Reshaping a nanobody against lactoylglutathione lyase

The target is lactoylglutathione lyase from Micrococcales, possibly a single domain of it, and the binder is a nanobody of 118 residues. Every structure and outcome here is a computed prediction, and none comes from an experiment.

Target sequence: MARMIFVNLPVSNLDVADAFYDGLGFTKIGPFSNDVASAWRIDENIWVMLLLPGFYSTFLREGDQPSTPSGTQQKLNALSADSREEVDAFVAAAATHGGRVYRPAVEEMPGMYGAAVKDPDGHVWEIMWMDPALAGGA

Starting nanobody: QVQLQESGGGLVQAGGSLRLSCAASGTTLSDYNRGWYRQAPGKEREFVATISSYRKTYYADSVKGRFTISRDNAKNTVYLQMNSLKPEDTAVYYCAVEPGTIPPFNYWGQGTQVTVSS

In silico complex, binder last:
Amino acid sequence: MARMIFVNLPVSNLDVADAFYDGLGFTKIGPFSNDVASAWRIDENIWVMLLLPGFYSTFLREGDQPSTPSGTQQKLNALSADSREEVDAFVAAAATHGGRVYRPAVEEMPGMYGAAVKDPDGHVWEIMWMDPALAGGA
Amino acid sequence: QVQLQESGGGLVQAGGSLRLSCAASGTTLSDYNRGWYRQAPGKEREFVATISSYRKTYYADSVKGRFTISRDNAKNTVYLQMNSLKPEDTAVYYCAVEPGTIPPFNYWGQGTQVTVSS
Repeated sequence: MARMIFVNLPVSNLDVADAFYDGLGFTKIGPFSNDVASAWRIDENIWVMLLLPGFYSTFLREGDQPSTPSGTQQKLNALSADSREEVDAFVAAAATHGGRVYRPAVEEMPGMYGAAVKDPDGHVWEIMWMDPALAGGA
Repeated sequence: QVQLQESGGGLVQAGGSLRLSCAASGTTLSDYNRGWYRQAPGKEREFVATISSYRKTYYADSVKGRFTISRDNAKNTVYLQMNSLKPEDTAVYYCAVEPGTIPPFNYWGQGTQVTVSS
């Protein structure tokens, strides 16, 4: 079986977070979702799990606490895009579904076009298109 | 293969109490979260309570203060004490094993009916 990743994010309100991730065009996996956790698939092997913080806490040990992005960021999630248009659409979708722009879309170098957004809880998602001519280690 | 068997359901009048049990066989579950979910007719299955391996608990708002989840690892069993029952608590109650934050592997029991009459 190919390796998968499940990115687990603590979210304060599942309905609000679901609206954002639905607006980004991710697929909700109903059989694995309930009133304390939502399962979202970005791609065959890339999933996002949205968990209420109390439920998230039950998987933590050693006195660890869920980290909420308020003045701090533990991680930056990043996705590839197939085109500049996909980057722009992703940013627009985030802004209209309860998120906001974190870094506006710019061409940082020739053939590298990217942006970043925040979800309703402040989790960062970067989105970047890279010219296929450069993707092989230019 | 893990098998989960719920028991303790039944008919009770509003304000009454029931205690549900969920015995597991096939493997030791002491390191896993154990949970209870419920499904009323025509509704989706909803979360009720969970208890972690170090007995950290989390409850749905609708049952908080009325229901208590507990576990006995020596018996591989999880319990749900349900007090001050209301007609809206009527549902089939399912116990679950939550092996982590990877959703495809929640294991479910067969369910036990709880009916609360007004």

The site on the target includes a helix bearing Gly54, Phe55, Ser57, Thr58 and Phe59. Strands contribute Phe6, Asn8 and Met49, and loops add Phe32, Asp35, Val36, Leu60 and Arg61. Aromatic and other nonpolar side chains thus lie among a few polar ones.

Replacements are always in the nanobody, which is numbered sequentially and has three binding loops, CDR1 to CDR3. Each mutant is made from and compared with the incumbent, the best design so far.

Problem. Tyr58 in CDR2 packs against the target's Gly54 and Phe55. What happens on changing Tyr58 to Ile?

Solution. The mutant is far inferior by the score, and the starting design stays. No reliable pose emerges, so the new contacts are unknown. A short, branched side chain may be a poor substitute for a flat ring against the helix.

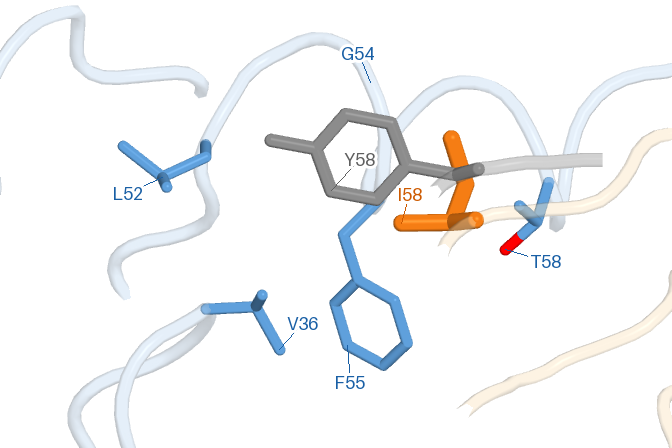
Tyr58 to Ile near target Val36, Gly54 and Phe55, with the old side chain gray, the new one orange and target residues blue. The close-ups each come from a single predicted structure, whose polar contacts are dashed; the text follows the consensus of the predictions, so the two can differ.

Problem. Ser52 in CDR2 touches target Thr58, and Tyr58 lies on target Gly54 and Phe55. How does Ser52 to Asp fare together with Tyr58 to Trp?

Solution. By the score the pair is far inferior and is dropped. The model cannot place this mutant with confidence. A charge against the helix or an oversized ring could be responsible, but the two cannot be separated.

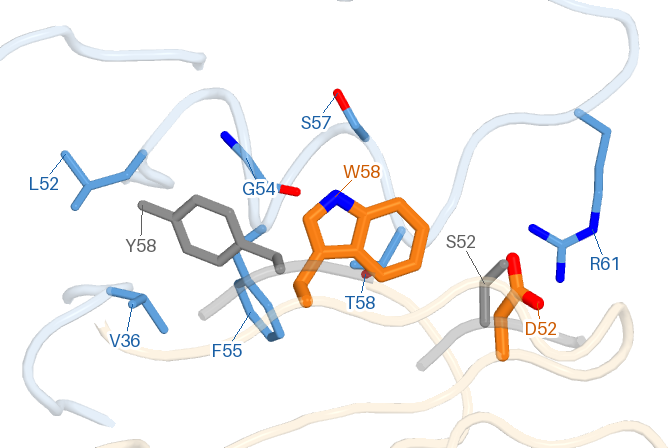
Ser52 to Asp and Tyr58 to Trp, with target Gly54, Phe55, Ser57 and Thr58.

Problem. Thr50 in CDR2 contacts target Phe55 and Thr58, while Ile102 in CDR3 contacts target Phe6. What comes of Thr50 to Ile with Ile102 to Pro?

Solution. This mutant is superior by the score and becomes the incumbent. Both new residues keep the old partners. The binder's Lys56 gains a hydrogen bond to target Ser57, and its Pro104 now reaches target Phe6. Isoleucine plausibly suits the nonpolar face of Phe55, and proline may stiffen CDR3, though neither can claim the gain alone.

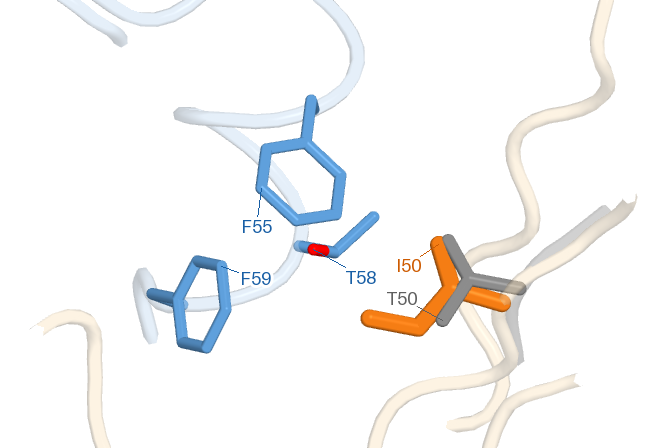
Thr50 to Ile beside target Phe55, Thr58 and Phe59.

Problem. With Ser52 still resting on target Thr58, what is the effect of Ser52 to Lys?

Solution. The result is far inferior by the score, and the incumbent stands. There is no dependable pose to inspect. Serine may occupy a space too tight for a long, charged side chain.

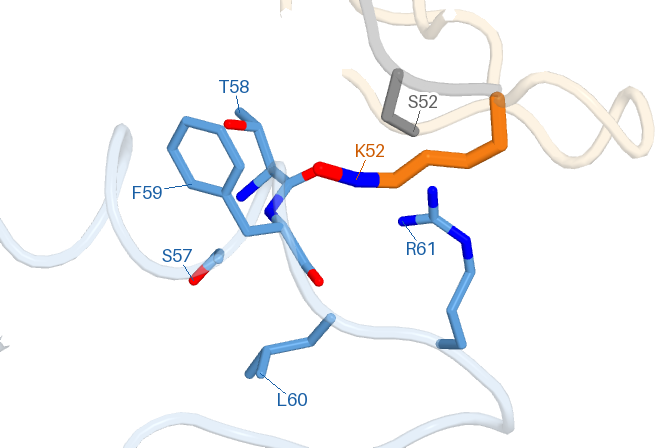
Ser52 to Lys near target Ser57, Thr58 and Arg61.

Problem. In the incumbent, Tyr58 covers target Val36 as well as Gly54 and Phe55. How does Tyr58 to Asn compare?

Solution. It is far inferior by the score and is set aside. Asparagine still meets Gly54 and Phe55 but loses Val36. The small amide probably covers too little of the surface that the ring spans.

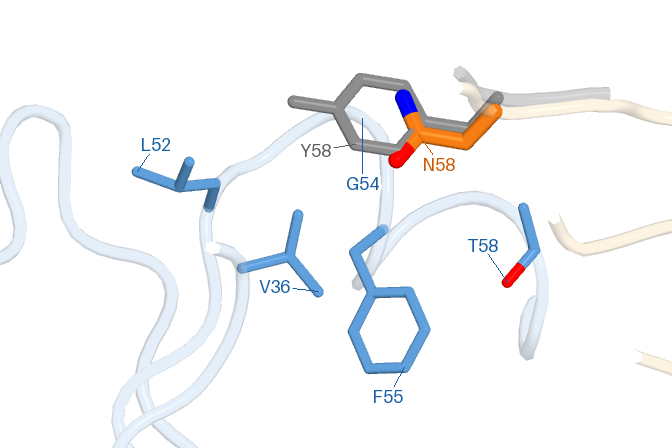
Tyr58 to Asn, with target Val36, Gly54 and Phe55.

Problem. What follows from Ser52 to His, at the point where serine meets target Thr58?

Solution. The score marks this mutant as far inferior, so serine stays, and no pose is trustworthy. Histidine is mostly uncharged, which makes size the likelier common cause: aspartate, lysine and histidine are all larger than serine.

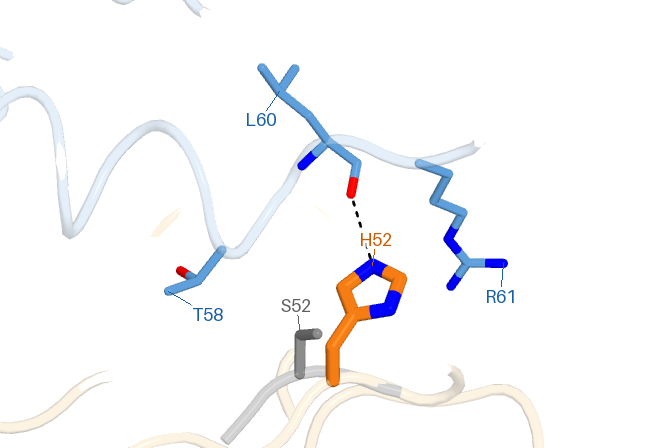
Ser52 to His near target Thr58, Leu60 and Arg61.

Problem. Tyr54 in CDR2 leans on target Arg61. Thr101 in CDR3 hydrogen bonds to target Asn8 and packs against both it and Phe59. What do Tyr54 to His and Thr101 to Leu do together?

Solution. The mutant is about level by the score and is not adopted. His54 keeps the contact with Arg61, but Leu101 has no steady partner, and the binder's Tyr58 loses target Val36. Either the bond to Asn8 matters little or histidine offsets its loss.

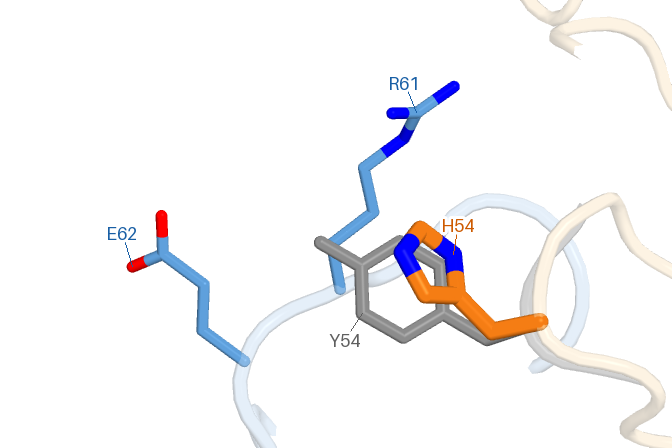
Tyr54 to His beside target Arg61 and Glu62.

Problem. Given that the ring of Tyr58 touches target Val36, Gly54 and Phe55, how does Tyr58 to Leu perform?

Solution. Leucine is far inferior by the score, and tyrosine remains. It holds Gly54 and Phe55 but misses Val36, and the bond from binder Lys56 to target Ser57 disappears. With isoleucine and asparagine also faring badly, the position seems to need tyrosine's shape and reach, which nonpolar character alone does not supply.

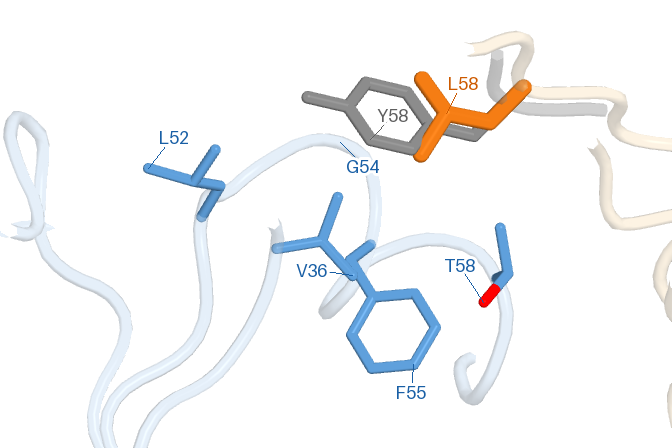
Tyr58 to Leu, with target Val36, Gly54 and Phe55.

Problem. Asn33 in CDR1 hydrogen bonds to the backbone of target Thr58 and touches Phe59. What results from Asn33 to Met?

Solution. By the score the mutant is far inferior, and it is discarded. Methionine lies against Thr58 and Phe59 without the hydrogen bond. Binder Lys56 also loses its bond to target Ser57, and binder Glu98 parts from target Phe59. The amide probably fixes the nanobody on the helix in a way that packing cannot.

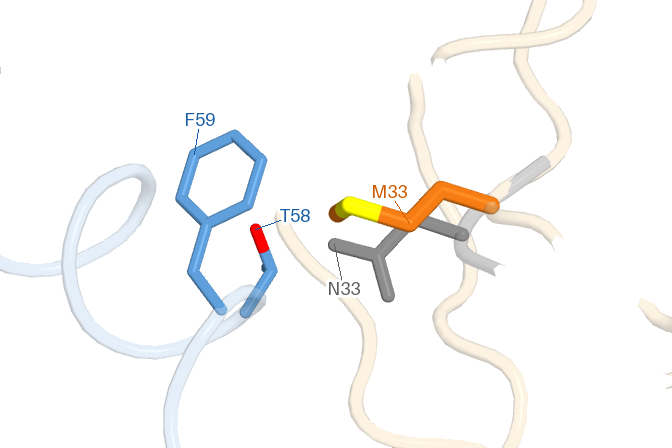
Asn33 to Met beside target Thr58 and Phe59.

Problem. Asp31 in CDR1 makes a backbone hydrogen bond with target Arg61, and Pro102 sits on target Phe6. Where do Asp31 to Ile and Pro102 to Ile leave the design?

Solution. It is essentially unchanged by the score, so the incumbent is kept. Both contacts survive, as is reasonable for a backbone bond and an exchange of nonpolar residues. The return to Ile102 hints that Ile50 supplied the earlier gain, although the replacement at 31 clouds the comparison.

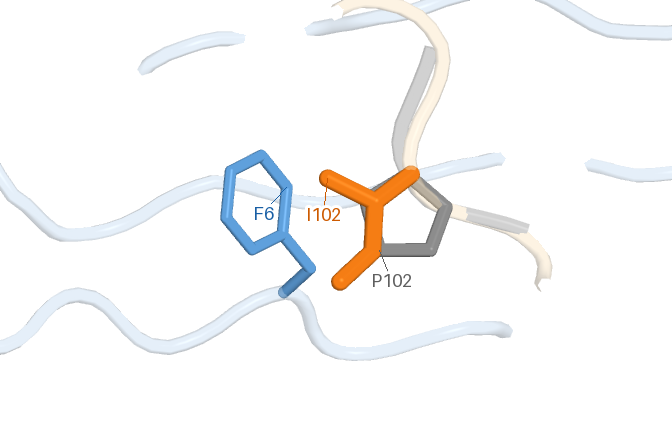
Pro102 to Ile against target Phe6.

Problem. Ile50 packs against target Phe55 and Thr58, and Tyr54 against target Arg61. What is the outcome of Ile50 to Leu with Tyr54 to Lys?

Solution. The pair is far inferior by the score and goes no further. No convincing pose is found. Leucine branches differently and may fit the helix poorly, or lysine may be repelled by Arg61.

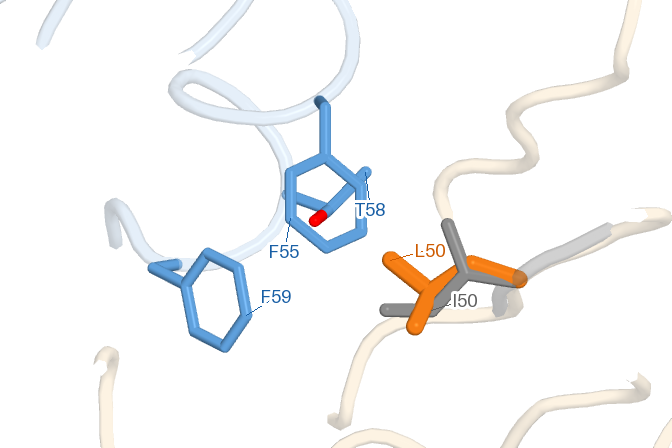
Ile50 to Leu near target Phe55, Thr58 and Phe59, with the mutant laid onto the incumbent's pose.

Problem. Starting from those same contacts with target Phe55, Thr58 and Arg61, how does Ile50 to Asp fare with Tyr54 to Lys?

Solution. This too is far inferior by the score and is rejected, again without a reliable pose. Burying a carboxylate against Phe55 should be costly. Both mutants carry Lys54, however, so neither shows what position 50 tolerates by itself.

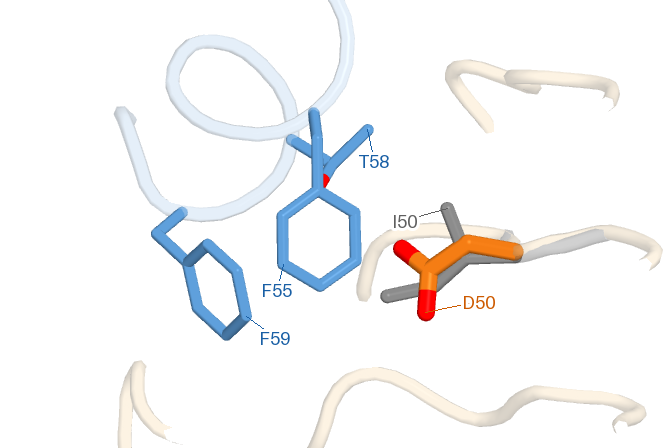
Ile50 to Asp near target Phe55, Thr58 and Phe59, superimposed on the incumbent's pose.

Problem. The ring of Tyr54 rests on target Arg61. What does Tyr54 to Asp do?

Solution. The mutant is superior by the score and takes over as incumbent. Asp54 itself only grazes target Leu60. Binder Asn33 gains a hydrogen bond to target Arg61, while binder Lys56 trades its bond to target Ser57 for one to the backbone of Leu60. Binder Pro104 loses target Phe6. Removing the ring may let Arg61 settle against the nanobody, and a nearby negative charge may help, though no salt bridge is seen.

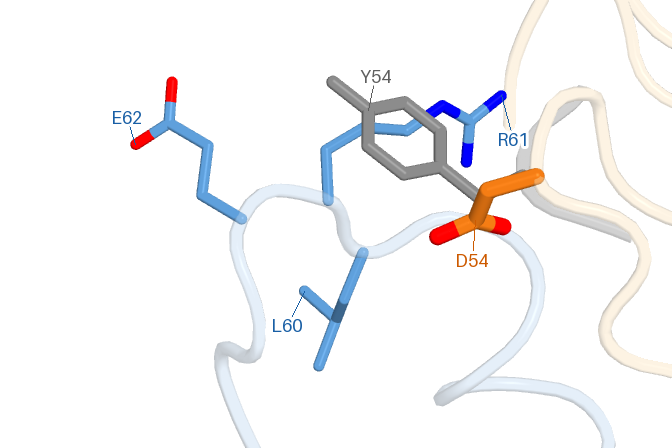
Tyr54 to Asp near target Leu60, Arg61 and Glu62.

Problem. Glu98 in CDR3 lies against target Phe59. How does Glu98 to Leu compare?

Solution. Superior by the score, this mutant is the new incumbent. Leucine keeps the contact with Phe59, while binder Thr101 loses one with target Leu51. The likely benefit is that a nonpolar side chain now meets the ring, sparing the cost of shielding a charge from water.

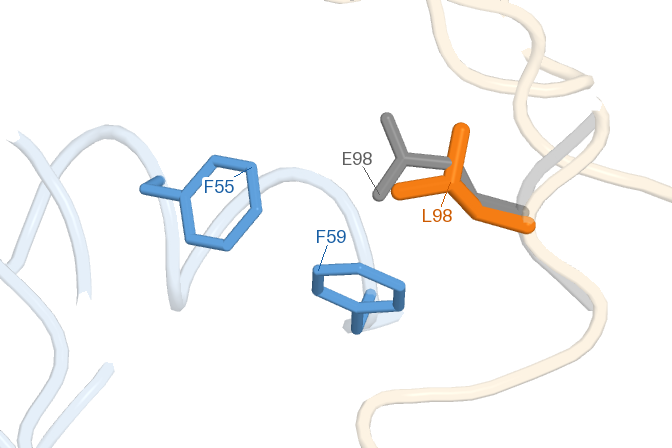
Glu98 to Leu beside target Phe55 and Phe59.

Problem. Leu98 touches target Phe59, and Pro103 in CDR3 touches target Phe32 and Met49. What happens with Leu98 to Phe and Pro103 to Asn?

Solution. The score finds the pair inferior, and the incumbent holds. Phe98 stays on Phe59, but Asn103 leaves the old partners for target Phe6. Binder Pro102 shifts from Phe6 to target Leu51, Phe55 and Phe59, and binder Thr101 no longer packs against target Asn8. The loop appears to rearrange, whether through losing a proline or accommodating a larger ring.

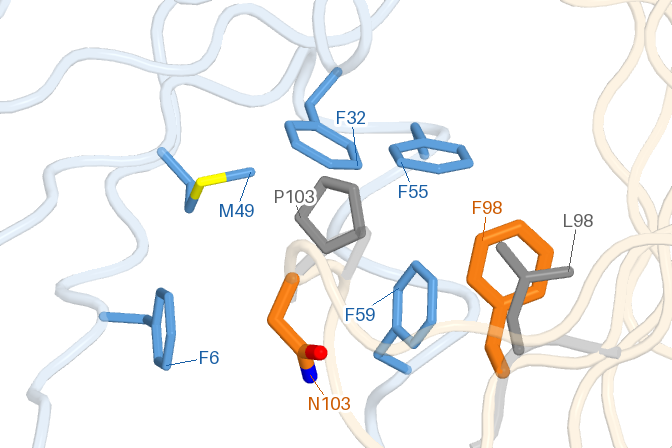
Leu98 to Phe and Pro103 to Asn, with target Phe6, Phe32, Met49 and Phe59.

Problem. With Leu98 packed against target Phe59, what is the effect of Leu98 to Val?

Solution. Valine is inferior by the score, so leucine is retained. It still touches Phe59, but binder Ile50 loses its own contact with that ring. The shorter side chain probably fills this nonpolar cluster less well.

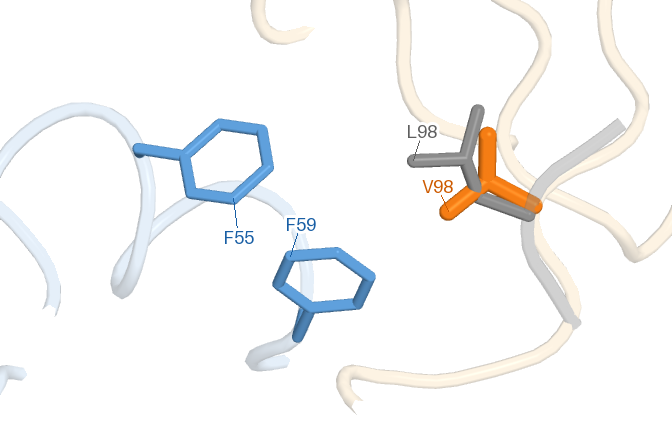
Leu98 to Val beside target Phe55 and Phe59.

Problem. Gly100 in CDR3 only brushes target Phe59. What comes of Gly100 to Met?

Solution. The mutant is inferior by the score and is not kept. Methionine makes hardly any contact either, so the contacts do not explain the result. Glycine may permit a backbone turn that other residues resist.

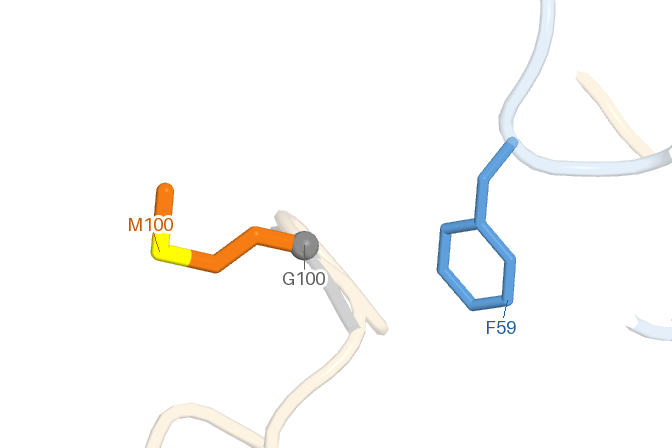
Gly100 to Met near target Phe59.

The best design overall carries Thr50 to Ile, Tyr54 to Asp, Glu98 to Leu and Ile102 to Pro. It is far superior to the start by the score, and its predicted interface is moderately confident.

Final nanobody: QVQLQESGGGLVQAGGSLRLSCAASGTTLSDYNRGWYRQAPGKEREFVAIISSDRKTYYADSVKGRFTISRDNAKNTVYLQMNSLKPEDTAVYYCAVLPGTPPPFNYWGQGTQVTVSS

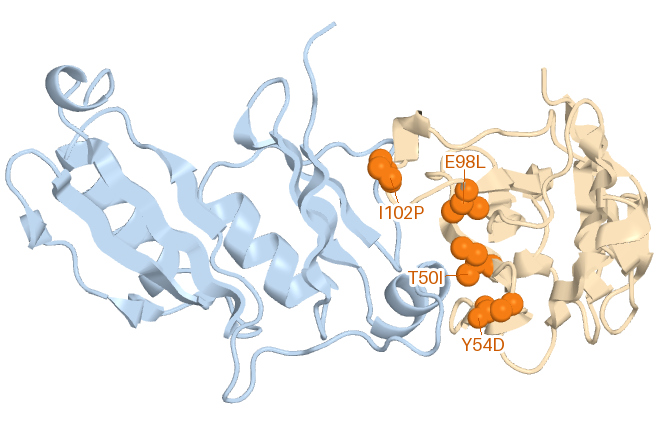
The whole final complex, with the target pale blue, the binder pale orange and side chains that differ from the start as orange spheres.

The predictions favor close, mostly nonpolar cover for the target's helix. The binder's Ile50 spans target Phe55, Thr58 and Phe59, and its Phe47 and Tyr58 both meet target Val36 and Phe55. Tyrosine is preferred at binder position 58 over every alternative tried. At binder position 98, leucine suits target Phe59 better than charged glutamate or shorter valine. The binder's prolines at 102 to 104, with Phe105, cover target Phe6, Phe32 and Met49, although isoleucine also seems acceptable at 102.

Among the polar positions, the predictions favor a binder Asn33 that hydrogen bonds to target Thr58 and Arg61, a small Ser52 against the helix, and aspartate over tyrosine at 54. The binder's Ser53, Lys56 and Thr101 add hydrogen bonds whose individual worth is unsettled. The replacements to avoid are larger side chains at 52, smaller ones at 58, and methionine at 33 or 100. Lysine at 54 and asparagine at 103 are also suspect, though each appears only alongside another replacement.